# Mutating a nanobody against a terminase small subunit

The target was the terminase small subunit protein from Alphaproteobacteria.

Target sequence: MAAERPTLFSETLAAEICRRLADGELLCDICRPTRMPSRDTVRRWQNENGPFRGQYAVARDQQADALAEEAVHIARNAEAGTVSMCKLQIETIKWLTAKIAPKRYGEKAVPEAAPAEASIGDAIEKGRERVARLRMGGG

Starting nanobody (VHH), numbered sequentially along the chain: QVQLQESGGGLVQAGGSLRLSCAASGNTRSIPFMGWYRQAPGKEREFVAGIISGDTRYADSVKGRFTISRDNAKNTVYLQMNSLKPEDTAVYYCAALTFKPINLYWGQGTQVTVSS

A model of the two together, with the target as the first chain:
Amino acid sequence: MAAERPTLFSETLAAEICRRLADGELLCDICRPTRMPSRDTVRRWQNENGPFRGQYAVARDQQADALAEEAVHIARNAEAGTVSMCKLQIETIKWLTAKIAPKRYGEKAVPEAAPAEASIGDAIEKGRERVARLRMGGG
Amino acid sequence: QVQLQESGGGLVQAGGSLRLSCAASGNTRSIPFMGWYRQAPGKEREFVAGIISGDTRYADSVKGRFTISRDNAKNTVYLQMNSLKPEDTAVYYCAALTFKPINLYWGQGTQVTVSS
């Protein structure tokens, strides 16, 4: 029999997803086998199940904390001969951390990303204002 | 624990195109980041393009000309390089960031030379 992906909420699968996220696995990799729900199904479970939504958020925060701690470790142990490579590694880790936990690490003002993110946010807002003016007759 | 193999480098005339590929093998259980860096003679290695969960970033010098993509089933990242310029001449390195352990792995590099 061909196996079908689960679509009904399962506490067992939800817990597995959260544990594996906290261990650093990507949702796309977790969801690849057909015994696991699709990514869209996981999104729906979050929308429909408040306890799971909370557990999922905690797992993502744990991922981000582990990455932040590793970045600090790399910075503390950098030596003169490895500084430039350590910088590349730290910059990549910072991007991943901000992607995983944007509210938590964006709120803590990750220095190198803030000006670029502000510029992107400004461009989006200017676009929204332009569209609003066109709909309201130039306002 | 992760090995990266680049391919697709070579000599191309200015304005031309190349497509780089990089396949990850070994323990590929969790690779949240894959990307491309480059190093020209006498310069430090610099970021070119990267991808995390479909979200992409590019160095300003390559925006609009280079496109990164990733095939998760094959654990392979691609860099489509269009409108190549002599200043794009460098060794291009594939990189992958793993989780547990958190580590950045590098390929051995592939030479891209753009002649005018």

All structures and binding outcomes here were computed predictions, with no measured affinities behind them.

## 1. Asn103→Lys

The prediction placed Asn103→Lys above the starting design. In CDR3, Asn103 had only grazed target Gln89, and lysine found no steady partner, while framework Trp106 lost its contact with target Leu88. The contacts did not explain the gain. This mutant became the template, the design on which further mutations were built.

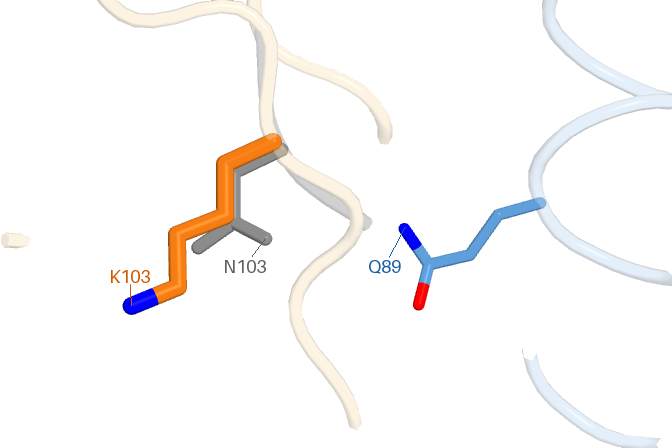
Asn103→Lys near target Gln89, with the old side chain in gray, the new one in orange and the target residue in blue. In every panel, a dashed line is a polar contact in that particular model; only those that persist from model to model count as bonds in the text.

## 2. Ser30→Asp/Leu97→His/Lys100→Leu

Judged against the template, the Ser30→Asp/Leu97→His/Lys100→Leu mutant's predicted hold was far looser. Ser30 in CDR1 had hydrogen-bonded to the backbone of target Gly24. In CDR3, Leu97 had rested against target Thr92, Ile93 and Leu96, and Lys100 had formed a salt bridge with target Asp23.

The mutant could not be placed reliably on the target. Losing the salt bridge or putting a polar ring on a hydrophobic patch could have hurt, but no mutation could be singled out. The template stayed.

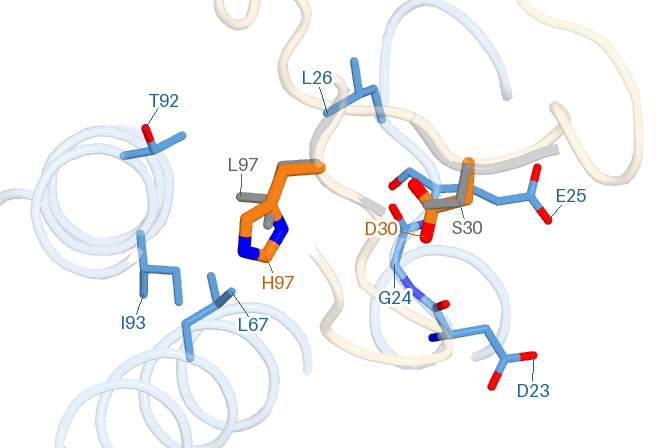
Ser30→Asp and Leu97→His laid onto the earlier design's pose, near target Gly24, Glu25, Thr92 and Ile93.

## 3. Arg57→Pro

With Arg57→Pro applied, binding was expected to weaken greatly. Both residues at this CDR2 position touched target Trp95, and changes elsewhere were modest, such as framework Glu44 trading its packing against target Ser84 for a hydrogen bond. Proline lacks a backbone NH and restricts the chain, so it may have strained the nanobody itself. It was not kept.

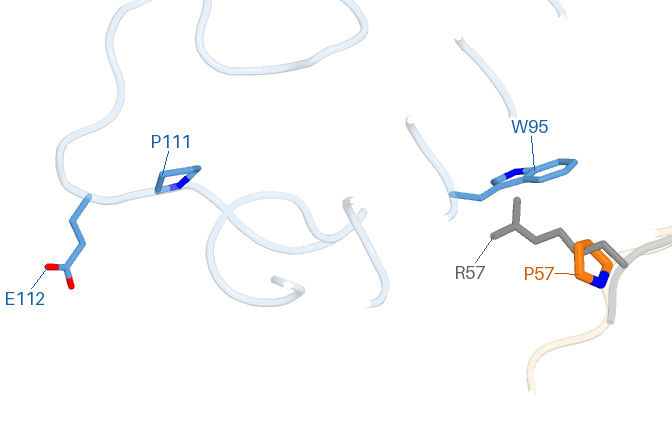
Arg57→Pro with target Trp95, Pro111 and Glu112.

## 4. Ser30→Thr/Gly54→Asp/Leu104→Phe

The Ser30→Thr/Gly54→Asp/Leu104→Phe mutant's computed classification was affinity-enhancing. Thr30 lay against target Gly24 and Glu25 in place of serine's hydrogen bond. Asp54 in CDR2, like glycine, had no steady contact, although neighboring Asp55 gained packing and a hydrogen bond with target Trp95.

In CDR3, Leu104 had reached only target Gln89, whereas phenylalanine also covered Thr92 and Ile93. Meanwhile, nanobody Leu97 let go of target Thr92 and Leu96. The credit could not be divided, and all three mutations entered the template.

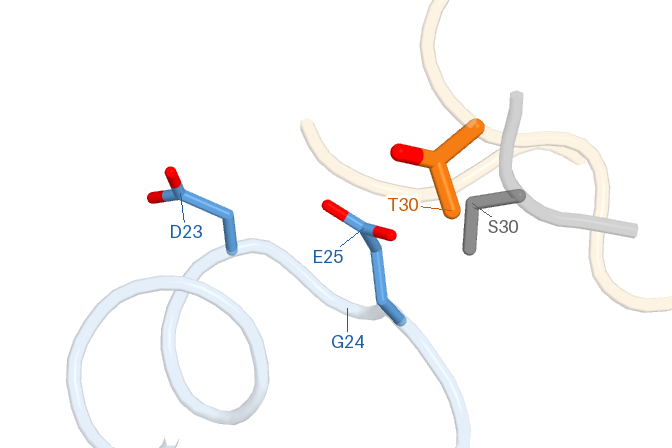
Ser30→Thr beside target Asp23, Gly24 and Glu25.

## 5. Ile102→Asn

Modelled binding after Ile102→Asn was weaker. The CDR3 isoleucine had sat against target Ala66, Leu67 and Glu70. Asparagine added a hydrogen bond to the backbone of that alanine but lost the leucine contact. Hydrophobic coverage of this helix seemed to be worth more than the new bond, and the template kept Ile102.

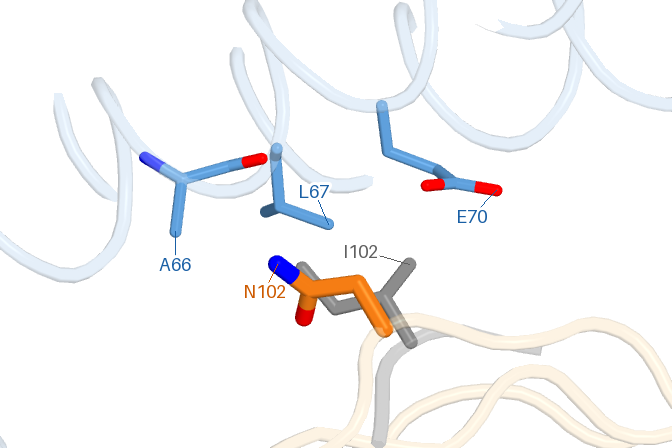
Ile102→Asn with target Ala66, Leu67 and Glu70.

## 6. Pro32→Ile

The calculation put Pro32→Ile below the template. Proline in CDR1 had touched target Leu96, and isoleucine reached Leu26 and Leu67 as well, while nanobody Thr30 lost target Gly24. Proline's rigidity may have shaped the loop in a way that extra contacts could not replace. Pro32 stayed.

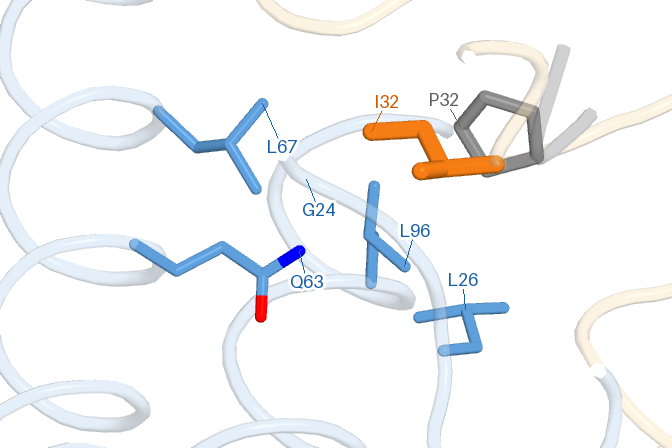
Pro32→Ile among target Leu26, Leu67 and Leu96.

## 7. Phe104→Glu

Compared with the template, Phe104→Glu had a far looser predicted grip and was dropped. The ring had covered target Gln89, Thr92 and Ile93, but glutamate yielded no trustworthy bound structure. A likely reason was the cost of burying a charge against these uncharged residues.

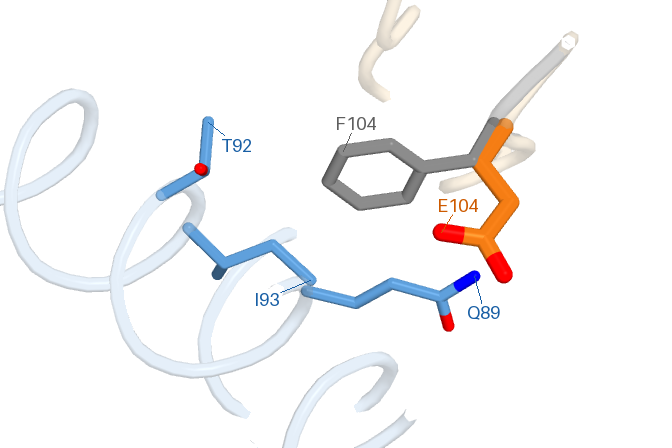
Phe104→Glu laid onto the earlier design's pose, with target Gln89, Thr92 and Ile93.

## 8. Phe104→Thr

When Phe104→Thr was applied, binding was expected to remain about the same. Threonine touched only target Gln89, but nanobody Leu97 regained target Thr92, perhaps compensating. The ring therefore looked dispensable, which suggested that glutamate's problem had been its charge. The template retained Phe104.

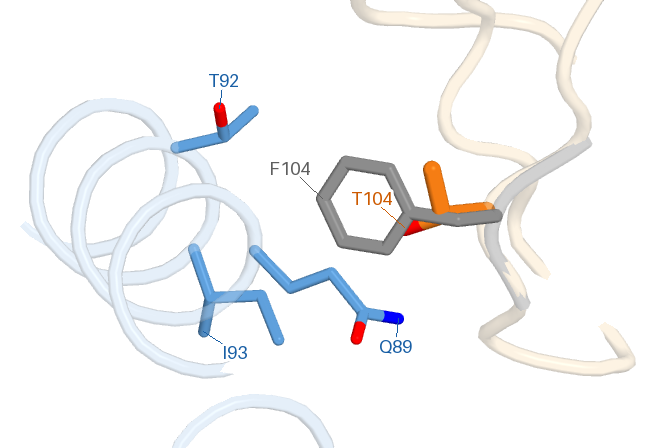
Phe104→Thr with target Gln89, Thr92 and Ile93.

## 9. Gly50→His/Ile52→Asp/Phe99→Trp

The prediction classed Gly50→His/Ile52→Asp/Phe99→Trp as strongly affinity-reducing. In CDR2, His50 leaned on target Trp95, which glycine had hardly reached. Ile52 had contacted target Trp95 and Leu96; aspartate kept the former, lost the latter, and added Leu26 and a salt bridge to Lys99. In CDR3, Trp99 preserved phenylalanine's contacts with target Asp23, Gly24, Gln63 and Leu67, adding a hydrogen bond to the Asp23 backbone.

Elsewhere, nanobody Pro32 lost target Leu96 and framework Arg45 lost target Met85. Crowding or a charge on the hydrophobic patch may have outweighed the new bonds, though no mutation was tested alone. None was kept.

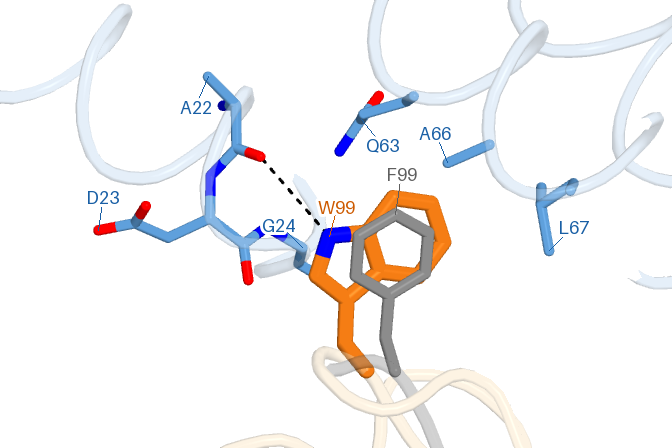
Phe99→Trp among target Asp23, Gly24, Gln63 and Leu67.

## 10. Arg57→Gln

Predicted binding after Arg57→Gln was about the same. Glutamine lay against target Trp95 just as arginine had. The positive charge thus appeared unnecessary, consistent with a backbone problem for proline. Arg57 remained in the template.

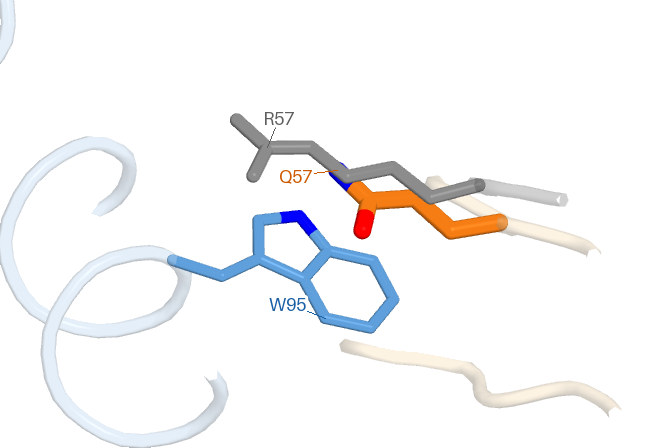
Arg57→Gln beside target Trp95.

## 11. Ile52→Tyr

Modelling ranked Ile52→Tyr above the template. Tyrosine kept isoleucine's contacts with target Trp95 and Leu96, extended to Leu26, Lys99 and Ile100, and hydrogen-bonded to Arg60. A broad ring with a polar tip plausibly suited this hydrophobic patch and its charged rim.

Salt bridges also formed from nanobody Arg29 to target Glu25 and from nanobody Asp54 to target Arg39, while nanobody Asp55 lost its polar bonds to target Trp95 and Lys99. This mutant became the template.

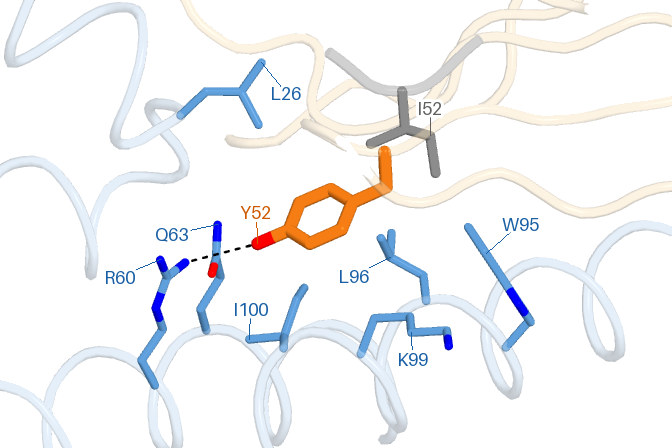
Ile52→Tyr among target Leu26, Arg60, Trp95, Leu96, Lys99 and Ile100.

## 12. Phe33→Tyr/Lys100→Ser/Pro101→Gly

Against the new template, Phe33→Tyr/Lys100→Ser/Pro101→Gly had a looser computed hold. In CDR1, Tyr33 added target Leu96 to phenylalanine's Thr92 and Trp95 contacts. Ser100 gave up the salt bridge and only brushed target Asp23, which nanobody Phe99 also lost. Neither residue at CDR3 position 101 had a steady partner.

The missing charge pair or a floppier loop could have been responsible, but the effects were not separated. The template was unchanged.

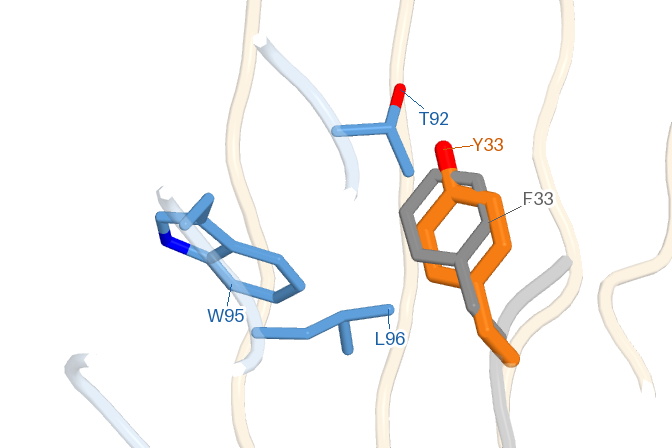
Phe33→Tyr with target Thr92, Trp95 and Leu96.

## 13. Tyr52→Pro

With Tyr52→Pro in place, binding was predicted to weaken sharply. Proline still touched target Leu26, Trp95 and Lys99, but lost Leu96, Ile100 and the hydrogen bond to Arg60. Its short reach probably hurt, possibly along with backbone strain. Tyr52 stayed.

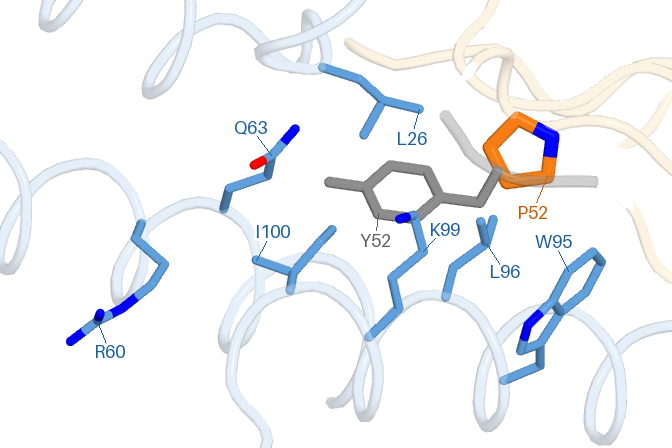
Tyr52→Pro among target Leu26, Arg60, Trp95, Leu96 and Ile100.

## 14. Tyr52→Leu

Tyr52→Leu was classified by the calculation as strongly affinity-reducing. Leucine held on to target Trp95, Leu96 and Lys99 but missed Leu26, Ile100 and Arg60. Nanobody Asp54 switched its salt bridge from target Arg39 to Arg32. Hydrophobicity alone apparently could not replace tyrosine's reach and hydrogen bond, and the template stood.

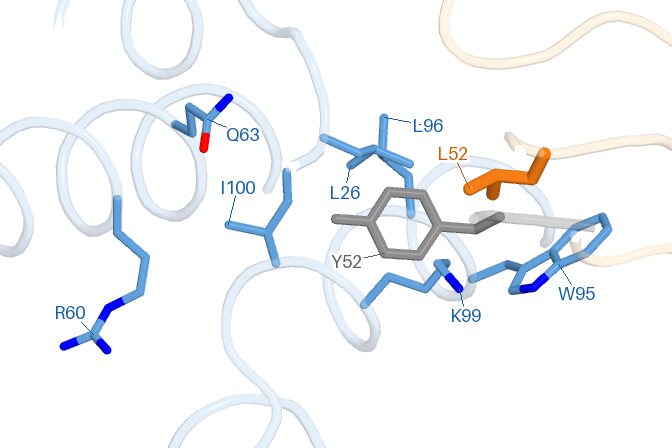
Tyr52→Leu among target Leu26, Arg60, Trp95, Lys99 and Ile100.

## 15. Ser53→Thr/Ile102→Phe/Phe104→Tyr

Computed binding after Ser53→Thr/Ile102→Phe/Phe104→Tyr was weaker. Ser53 in CDR2 had skimmed target Leu26 and Arg39, whereas threonine made no lasting contact. Phe102 met the same target residues as isoleucine. Tyr104 kept target Gln89 and Thr92, gaining a hydrogen bond to the latter, but lost Ile93.

CDR1 contacts also shifted, with Thr30 moving from target Gly24 and Glu25 to Leu26 and Asp29. The added bulk may have altered how the nanobody sat, though no single mutation could be blamed. None was carried forward.

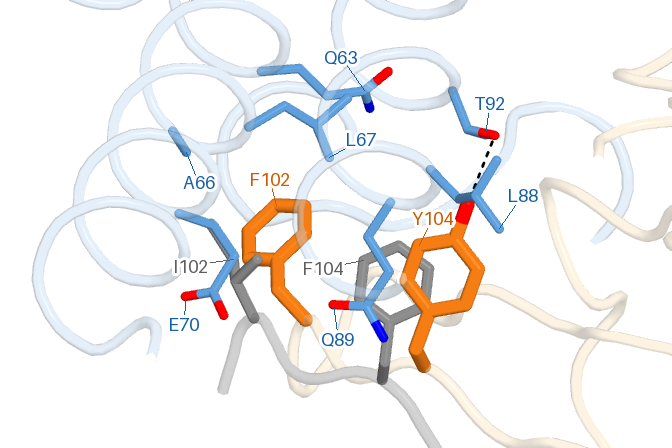
Ile102→Phe and Phe104→Tyr with target Ala66, Leu67, Glu70, Gln89 and Thr92.

## The best design and what the target favored

The best design was mutant 11, carrying Ser30→Thr/Ile52→Tyr/Gly54→Asp/Asn103→Lys/Leu104→Phe. It was predicted to bind far better than the starting nanobody.

Final sequence: QVQLQESGGGLVQAGGSLRLSCAASGNTRTIPFMGWYRQAPGKEREFVAGIYSDDTRYADSVKGRFTISRDNAKNTVYLQMNSLKPEDTAVYYCAALTFKPIKFYWGQGTQVTVSS

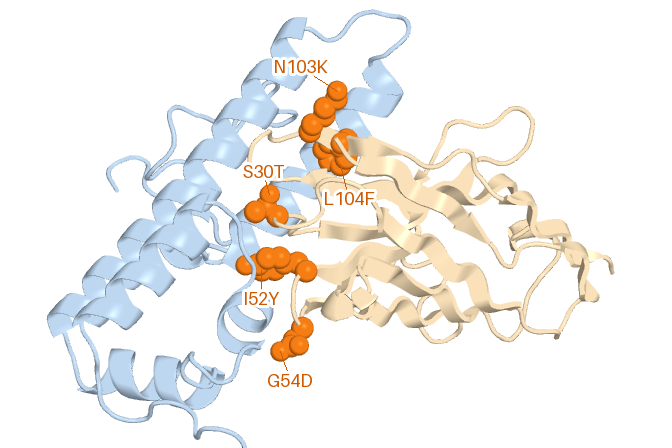
The final complex, with the target in pale blue, the nanobody in pale orange and side chains that differ from the start as orange spheres.

The predictions favored aromatic coverage of the target's Trp95 and Leu96 patch. Tyrosine was the best residue tried at nanobody position 52, where it also reached target Arg60, and nanobody Pro32 and Phe33 shared that patch. In CDR3, the favored arrangement had Phe99 and Ile102 against target Ala66 and Leu67, with Lys100 paired to target Asp23, although positions 99 and 100 were never varied alone. Framework Tyr37, Glu44, Arg45 and Trp106 lined the target helix from Ser84 to Thr92.

Elsewhere on the nanobody, position 104 accepted uncharged phenylalanine or threonine, 57 accepted arginine or glutamine, and 103 preferred lysine to asparagine for no evident reason. The predictions argued against glutamate at 104, asparagine at 102, isoleucine at 32, proline at 52 or 57, and leucine at 52. They also gave little support to gaining a hydrogen bond at the expense of existing hydrophobic packing.